# An antibody Fv against a VOC domain-containing protein

The target is a VOC domain-containing protein: MIKGFGGIFWRTRNLEAIKKWYSDVLQVEIEDWNGTVIKPQAGNETIFSFFSENDSYFPTEQQVMLNFQVYNLDETIKHLEQIGVPLAKKKESSEFGQFIWIEDPEGRLIELWEK

The starting Fv, numbered sequentially along each chain: VH: QVQLQQSGPGLVKPSGTLSLTCAVSGASIKPFQFWSWVRQSPGRGLEWIGGITGSEVTYYSPSLKSRVTMSVDQPKNQFSLHLTSVTAADTAVYYCARLEFIESYWGQGTLVTVSS VL: DIQLTQSPSSLSVSVGDRVTITCRASQAIKHLLAWYQQKPGKAPKLLLYAADLLQSGVPSRFSGSGSGTDFTLTISSLQPEDFATYYCQHNPGMGFFGGGTKVEIK

A model of the two together, with the target as the first chain:
């Protein structure tokens, strides 16, 4: 029935600023229609998962956390440091890979992941 | 509204430690939020000193990193600056700030004079 | 490290003049640049962010441009309250400030 993910749509208080931030910081070029098409690359998996209401893995007032899979997390960290974006939490490693977190301009915690 | 209130001594002896505290009101210091210190002297303009997240990830300006530390006191909703081995070159107005991509919030500023 | 070079360091101008201040980054920073206004004895005030977006409450006579290494702040018709020092900053805040531009009465 479901073929895969078709899209993620979010509200913002400042559309022009959020488009620039995601384009500049995450290098996800947001186009004039206020979005972009991200095509799956080899080795990319999309995780659809639920957390209980009180789980503190990300802020309890935040309903959804985006996870972007990256090609090379160490190079991503170097990029973020060069452009002045601090890590929100220390880098973590597990059997599922390596993870860092950053805050977007509206207080959303974003997870960056290398499998 | 987020407000930043600074406290700490305005006079520090040479070779001593400069210590300032910034109390945050109107919001809680959250683990992922980044809070900064900036200083300004007549001959140097605005200089970013460093910053700290609520989870205590720290970033310090390369020119000051050997002498600077920062901390967060989450129960008191405060963050602090310590600068060691001060000289006359450290005389400046010190600001705490939250420097977001879309907004900024600044403390009132504290003139710290390094003098005998 | 990204260095910001502001020019000029000062301007002597009259009310009603068009004022242009430039900021050059040592490498491309896309739209990651803010402009601040500071008056004596006060903390800096954010005027523009994301290179060209006006902060709430900032008059429309202020405008910004640039998307790479060369950025401009323009005041279309200077008002008496606009005499101040202006700074560019590599935003989101772990960057250096520019050296500042003092705009003073002729």
């Amino acid at each position: 029935m479901i073929k895969g993910f078709g899209g993620i749509f979010w509200r913002t208080r400042n559309l022009e600023a959020i488009k620039k931030w995601y384009s500049d910081v995450l290098q996800v070029e947001i186009e004039d229609w206020n979005g972009t098409v991200i095509k799956p690359q080899a080795g990319n998996e999309t995780i659809f998962s639920f957390f209980s209401e009180n789980d503190s893995y990300f802020p309890t007032e935040q309903q959804v956390m985006l996870n972007f899979q990256v090609y090379n997390l160490d190079e991503t960290i170097k990029h973020l440091e060069q452009i002045g974006v601090p890590l929100a939490k220390k880098k973590e490693s597990s059997e599922f890979g390596q993870f860092i977190w950053i805050e977007d301009p509206e207080g959303r915690l974003i997870e960056l992941w290398e499998k | 509204q987020v407000q930043l209130q600074q406290s700490g001594p305005g006079l520090v002896k040479p070779s001593g430690t400069l210590s300032l505290t910034c109390a945050v009101s109107g919001a809680s210091i959250k683990p992922f939020q980044f809070w900064s210190w900036v200083r300004q002297s007549p001959g140097r303009g605005l200089e970013w000193i460093g910053g700290i997240t609520g989870s205590e990830v720290t970033y310090y300006s390369p020119s000051l990193k050997s002498r600077v530390t920062m901390s967060v006191d989450q129960p008191k909703n405060q963050f602090s600056l310590h600068l060691t081995s001060v000289t006359a070159a450290d005389t400046a107005v010190y600001y705490c700030a939250r420097l977001e991509f879309i907004e900024s919030y600044w403390g009132q500023g504290t003139l710290v004079t390094v003098s005998s | 490290d990204i260095q910001l070079t502001q020019s000029p360091s000062s301007l002597s101008v009259s009310v009603g003049d068009r004022v242009t201040i430039t900021c050059r980054a040592s490498q491309a920073i896309k739209h990651l640049l803010a402009w601040y206004q500071q008056k004596p004895g006060k903390a800096p005030k954010l005027l523009l962010y994301a290179a060209d977006l006006l902060q709430s409450g900032v008059p429309s006579r202020f405008s910004g441009s640039g998307s790479g290494t060369d950025f401009t702040l323009t005041i279309s018709s200077l008002q008496p309250e606009d005499f101040a020092t202006y700074y560019c900053q590599h935003n989101p805040g772990m960057g250096f400030f520019g050296g500042g531009t003092k705009v003073e009465i002729k």

All structures and binding changes here are computed predictions, not measurements.

## The CDR1 loops and CDR-L3

The model suggests that heavy-chain K30N with light-chain K30Y raises affinity for the target. Heavy-chain Lys30 had a salt bridge to target Glu61, which the asparagine only grazes. Light-chain Tyr30 still lies against target Asp24 and now reaches Ile83 too. That added hydrophobic contact may outweigh the lost ion pair, though neither substitution is tested alone. This mutant becomes the baseline.

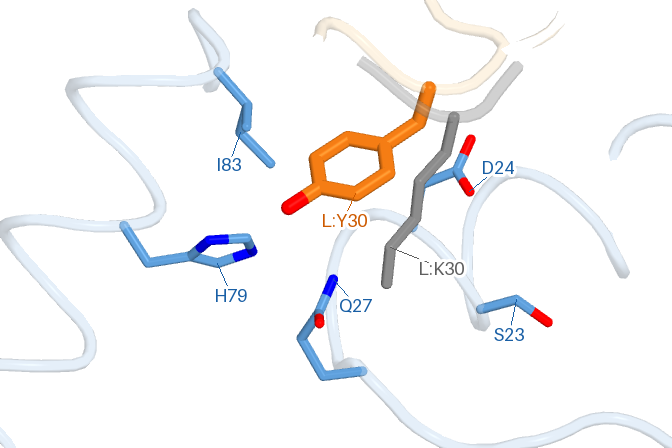
Light-chain K30Y near target Asp24 and Ile83, with the old side chain gray, the new one orange and target residues blue. Only one of the repeated predictions is pictured each time, with dashes for its possible hydrogen bonds; the text counts only contacts that most of the models share.

Think of light-chain P92L/M94L as a predicted downgrade. Pro92 has no steady partner in the baseline, whereas Leu92 meets target Ile83, Gly84 and Val85. Leu94 keeps methionine's contacts with target Gly84 and Pro86. Heavy-chain Thr53 leaves target Ala88, but the contacts do not really explain the decline.

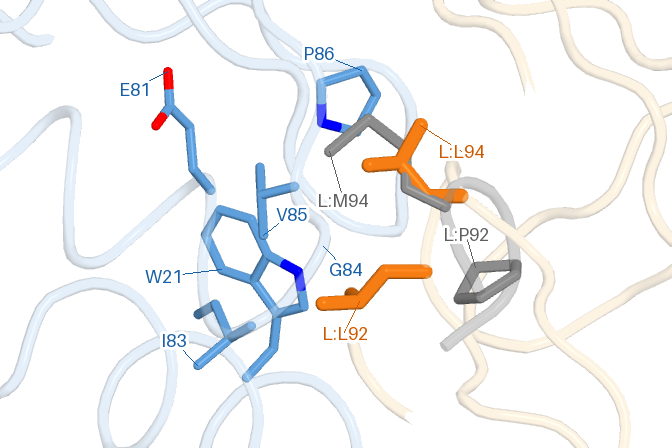
Light-chain P92L/M94L beside target Ile83, Gly84, Val85 and Pro86.

In this binder, light-chain G93P/M94L is predicted to reduce binding. Pro93 touches target Pro86, which glycine did not, and light-chain Asn91 gains a hydrogen bond to the target Ile83 backbone. Heavy-chain Thr53 again leaves target Ala88, so the local gains may come with a poorer fit elsewhere. Neither CDR-L3 mutant is kept.

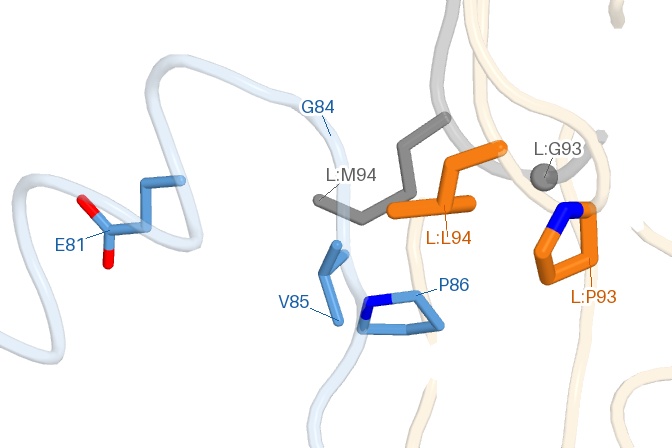
Light-chain G93P/M94L beside target Gly84, Val85 and Pro86.

## The heavy-chain aromatics and CDR-H2

Modeling suggests that with heavy-chain F34I/V57D the binder loses much of its affinity. Ile34 still meets target Pro86, but Asp57 hardly touches target Lys89 and Lys90, where valine sat snugly. Heavy-chain Ser55 also loses its hydrogen bond to the target Ala88 backbone. An acid beside lysines looks attractive, yet no salt bridge forms; valine probably suits their aliphatic stems better.

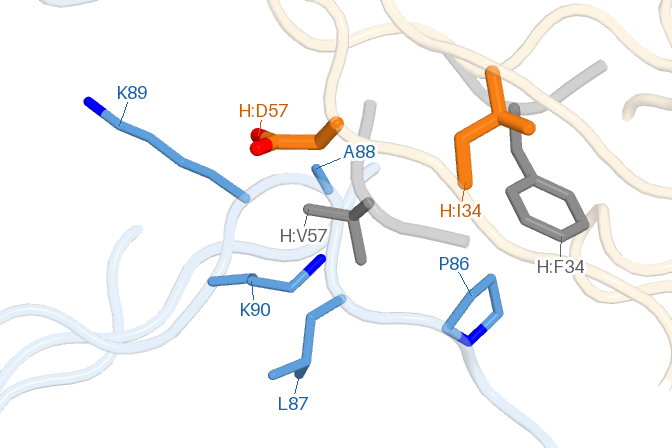
Heavy-chain F34I/V57D along target Pro86 to Lys90.

Against the target, heavy-chain V57D/F101L is predicted to perform worse than the baseline. Asp57 keeps only target Lys90, and the heavy-chain Ser55 hydrogen bond goes again. In CDR-H3, Phe101 spanned target Ala17, Trp21 and Pro105, while leucine reaches only the proline. Both sites give up nonpolar contact, so either could be responsible.

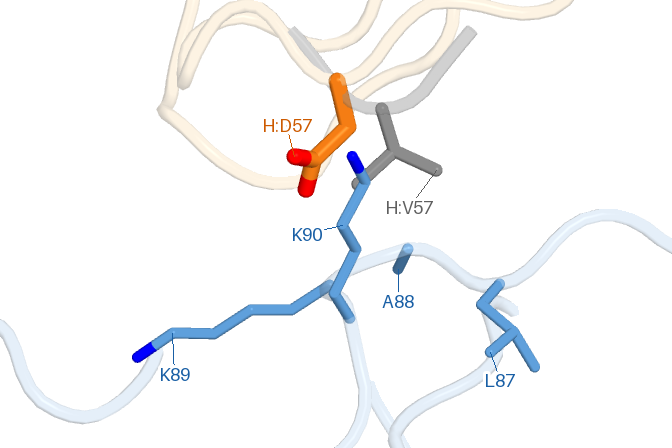
Heavy-chain V57D near target Ala88, Lys89 and Lys90.

Heavy-chain F32W with light-chain A50W leaves modelled affinity lower than before. Trp32 retains target Pro59, Ala88 and Leu109 but loses phenylalanine's contacts with Phe58 and Lys89. Trp50 trades a backbone hydrogen bond to target Lys20 for packing against Lys20, Trp21 and Asp24, while heavy-chain Phe101 slips off target Ala17. The larger rings may disturb an already close fit, and the baseline stands.

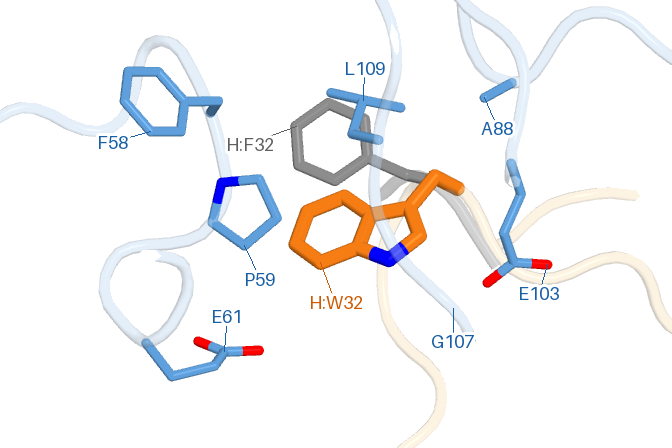
Heavy-chain F32W among target Phe58, Pro59, Ala88 and Leu109.

## CDR-L3 and CDR-H3

Light-chain P92L/G93P counts as a predicted upgrade. Where neither old residue had a steady contact, Leu92 covers target Val25, Ile83, Gly84 and Val85, and Pro93 rests on Pro86. Each substitution fared worse when paired with M94L, so context matters. Perhaps moving the proline along by one position shapes the loop to seat leucine on this hydrophobic patch. This mutant is the new baseline.

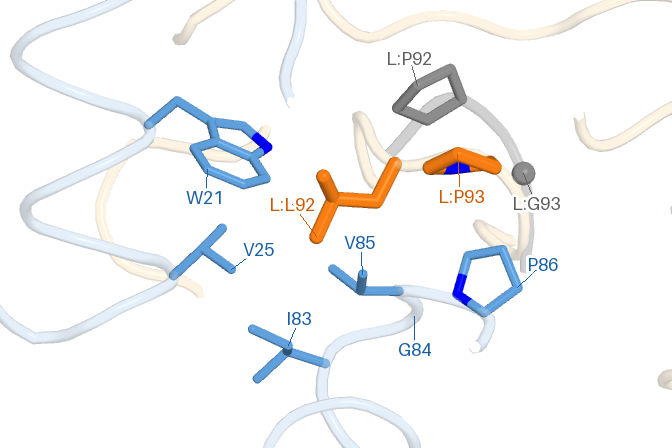
Light-chain P92L/G93P against target Val25 and Ile83 to Pro86.

Heavy-chain F101L with light-chain H31Y sharply reduces predicted binding. Leu101 keeps phenylalanine's partners this time, although a smaller side chain may fill the site less well. Tyr31 preserves the backbone hydrogen bond to target Asp24 but loses the one made by histidine's side chain. Neighboring heavy-chain Ile102 also leaves target Pro105. The mutant is dropped.

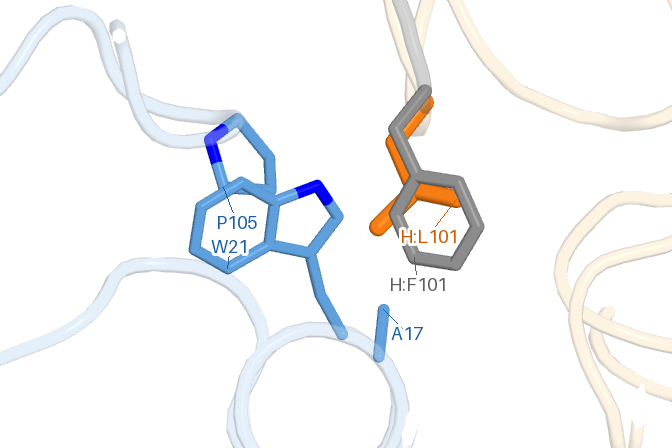
Heavy-chain F101L facing target Ala17, Trp21 and Pro105.

With heavy-chain E100G and light-chain M94L, the binder gains affinity in the model. Glu100 sat close to target Glu103, and glycine removes that like-charge pairing without making a steady contact of its own. Leu94 reproduces methionine's packing on target Gly84, Val85 and Pro86, along with the backbone hydrogen bond to Gly84. Relief of repulsion is the likelier explanation, though it is not isolated. Both substitutions enter the baseline.

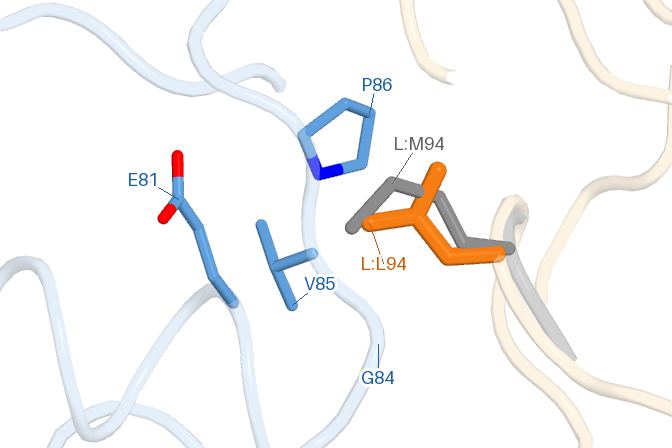
Light-chain M94L beside target Gly84, Val85 and Pro86.

## CDR-H2 and the neighboring loops

The heavy-chain S55A/Y59D mutant is predicted to perform far worse than the baseline. Tyr59 lay against target Glu81 and Pro86 and hydrogen-bonded to Glu81 and the Leu87 backbone. Aspartate does none of this, and alanine has no hydroxyl to offer the target Ala88 backbone. Heavy-chain Thr53 and Val57 lose their packing too, as though the whole loop loosens.

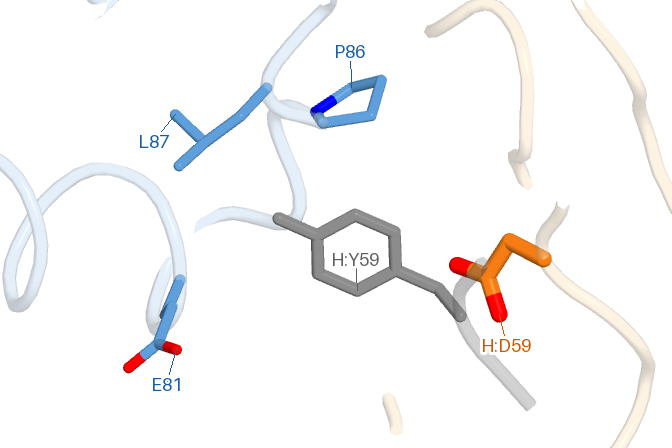
Heavy-chain Y59D near target Glu81, Pro86 and Leu87.

The model suggests that heavy-chain Y59N/R98K leaves affinity much lower. Neutral asparagine also loses all of tyrosine's contacts, so the trouble at this position probably goes beyond charge. Lys98 only brushes target Glu103, where arginine's longer reach and broad guanidinium group supported a salt bridge.

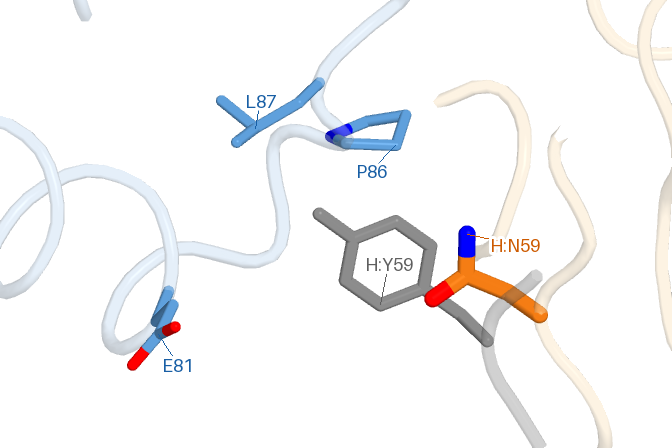
Heavy-chain Y59N near target Glu81, Pro86 and Leu87.

Think of heavy-chain I102L with light-chain P93Y as a large predicted downgrade. Leu102 holds target Asn14 and Pro105 but loses Ala17. Tyr93 keeps target Pro86 and adds a hydrogen bond to Glu103, yet CDR-H2 sheds contacts with target Glu81, Ala88 and Lys90. Isoleucine's shape or proline's rigidity may matter more than the new bond.

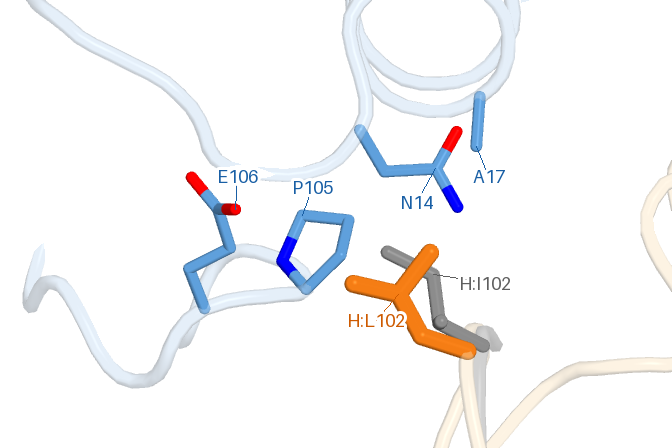
Heavy-chain I102L among target Asn14, Ala17 and Pro105.

In this binder, heavy-chain S55R/I102E greatly reduces computed binding. Arg55 exchanges the hydrogen bond to target Ala88 for bonds to Ser56, but puts positive charge near Lys89. Glu102 forms a salt bridge with target Arg13, but approaches Glu106 and loses isoleucine's contact with Asn14. Each new polar interaction thus comes with a likely repulsion.

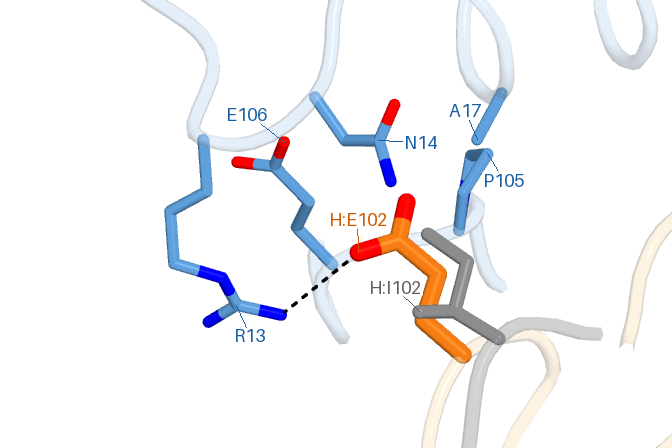
Heavy-chain I102E near target Arg13, Ala17, Pro105 and Glu106.

## The light-chain face and the heavy-chain loops

Modeling suggests that light-chain L32D/L53V costs the binder a great deal of affinity. Leu32 covered target Asp24, Val25 and Ile83; aspartate abandons the hydrophobic pair and sets its charge beside Asp24. The shorter Val53 loses leucine's packing on target Glu16 and Ala17. Both changes plausibly weaken the hold on the target's helices.

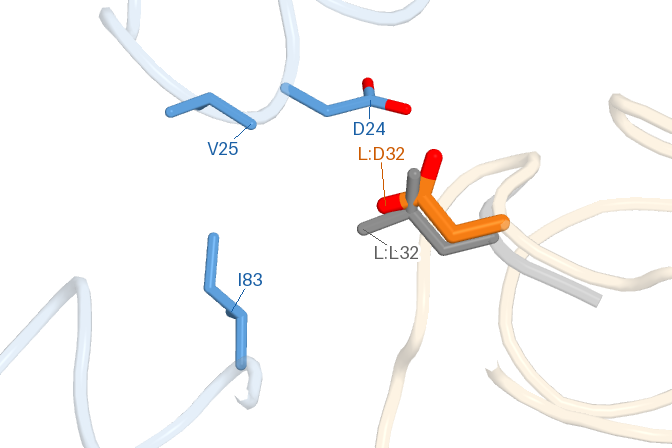
Light-chain L32D beside target Asp24, Val25 and Ile83.

Heavy-chain Q33I/S55Y performs on par with the baseline in the prediction. Position 33 only skims target Glu103 either way. Tyr55 gives up the hydrogen bond to the target Ala88 backbone but leans on Lys89, and heavy-chain Thr53 now bonds to that backbone instead. This handover may explain why serine can be replaced here. The baseline is unchanged.

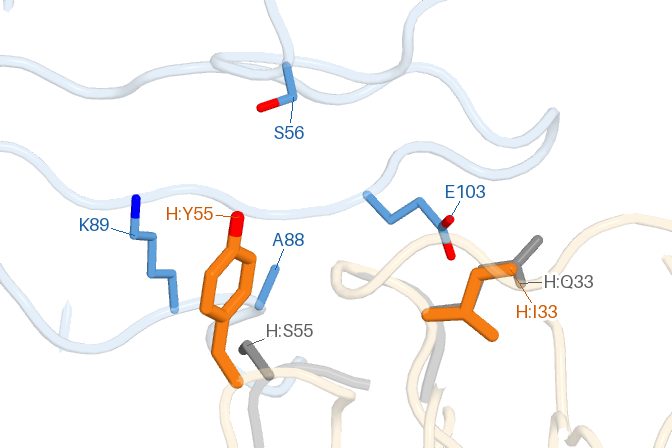
Heavy-chain Q33I/S55Y near target Ala88, Lys89 and Glu103.

Heavy-chain Y59V with light-chain H31R leaves predicted affinity far lower. Arg31 looks reasonable, keeping histidine's contact with target Lys20 and forming a salt bridge with Asp24. Val59, however, makes none of tyrosine's contacts, and other CDR-H2 interactions fall away. Hydrophobicity without reach is apparently not enough at position 59.

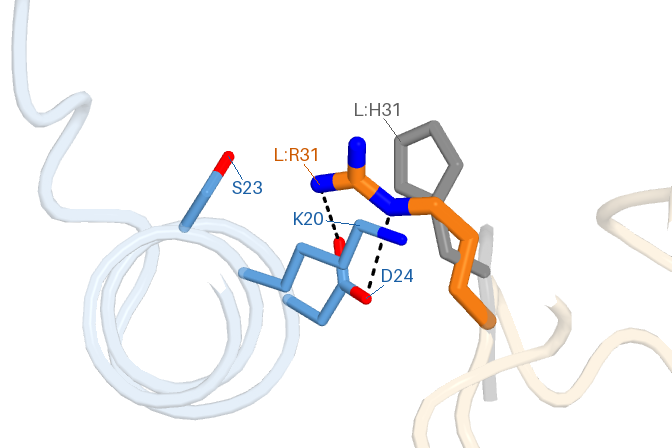
Light-chain H31R near target Lys20 and Asp24.

Heavy-chain Y59K with light-chain P93V amounts to a steep downgrade in modelled binding. Val93 still meets target Pro86, as proline did. Lys59 might be expected to pair with target Glu81, but finds no steady partner, and CDR-H2 again loses target Ala88 and Lys89. Length alone does not seem to replace the phenolic ring.

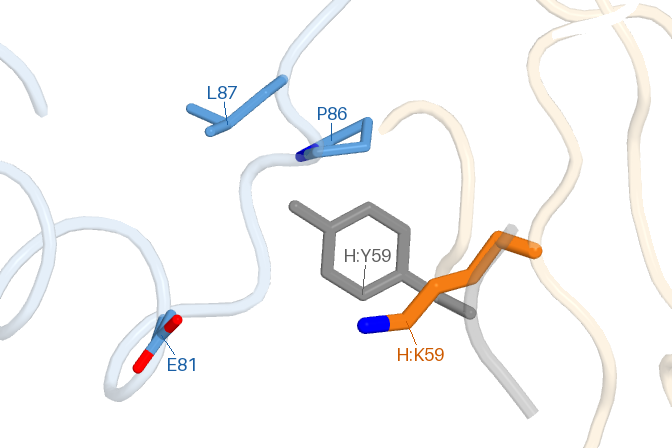
Heavy-chain Y59K near target Glu81, Pro86 and Leu87.

Heavy-chain S55G/F101V is predicted to reduce binding severely. Gly55 loses the hydrogen bond to target Ala88, with no takeover by heavy-chain Thr53. Val101 retains target Pro105 but no longer reaches Ala17 or Trp21, probably leaving that hydrophobic site underfilled.

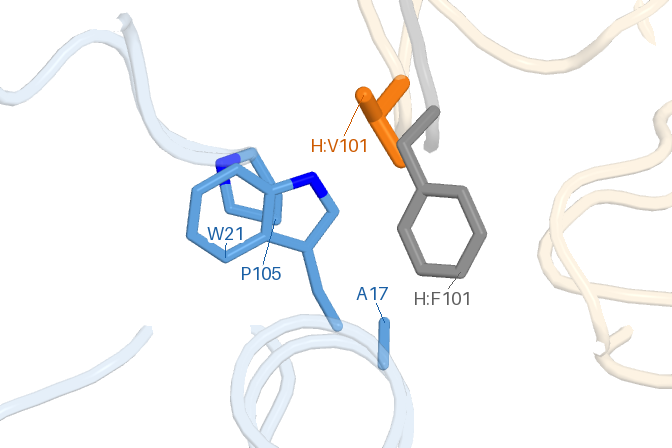
Heavy-chain F101V facing target Ala17, Trp21 and Pro105.

## The whole interface

The best design carries heavy-chain K30N/E100G and light-chain K30Y/P92L/G93P/M94L. It is predicted to bind far better than the starting Fv, and its modelled interface is confident.

Its sequence is: VH: QVQLQQSGPGLVKPSGTLSLTCAVSGASINPFQFWSWVRQSPGRGLEWIGGITGSEVTYYSPSLKSRVTMSVDQPKNQFSLHLTSVTAADTAVYYCARLGFIESYWGQGTLVTVSS VL: DIQLTQSPSSLSVSVGDRVTITCRASQAIYHLLAWYQQKPGKAPKLLLYAADLLQSGVPSRFSGSGSGTDFTLTISSLQPEDFATYYCQHNLPLGFFGGGTKVEIK

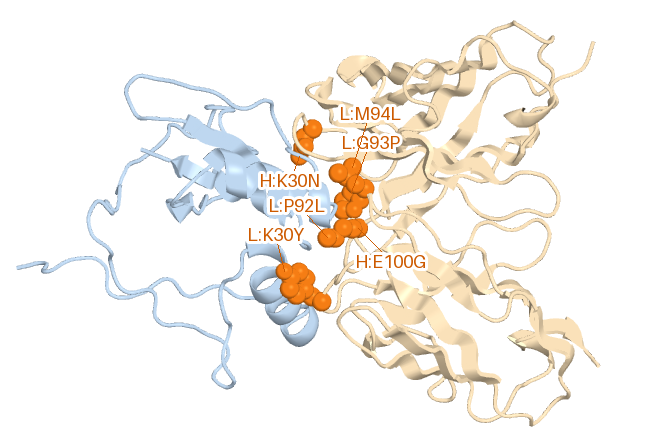
The final complex, with the target pale blue, the binder pale orange and side chains that differ from the start as orange spheres.

The predictions favor nonpolar cover for the target's Val25 and Ile83 to Pro86 patch, supplied by light-chain Tyr30, Leu32, Leu92, Pro93 and Leu94, with Leu92 and Pro93 introduced together. Along target Glu81 to Lys90, they favor a ring with a hydroxyl at heavy-chain position 59, nonpolar packing from heavy-chain Phe34 and Val57, and a hydrogen bond to the Ala88 backbone from heavy-chain Ser55 or Thr53. Heavy-chain Phe101 and Ile102 suit the site around target Ala17, Trp21 and Pro105, while heavy-chain Phe32 fits among target Phe58, Pro59 and Leu109.

The favored polar partners are heavy-chain Arg98 for target Glu103, light-chain His31 for target Asp24, and light-chain Asp52 for target Lys20. Because substitutions came in pairs, these individual assignments remain inferences. The predictions argue against replacing heavy-chain Tyr59, shrinking heavy-chain Phe101, introducing tryptophans at heavy-chain 32 and light-chain 50 together, or placing acids at heavy-chain 57, 100 or 102 or light-chain 32.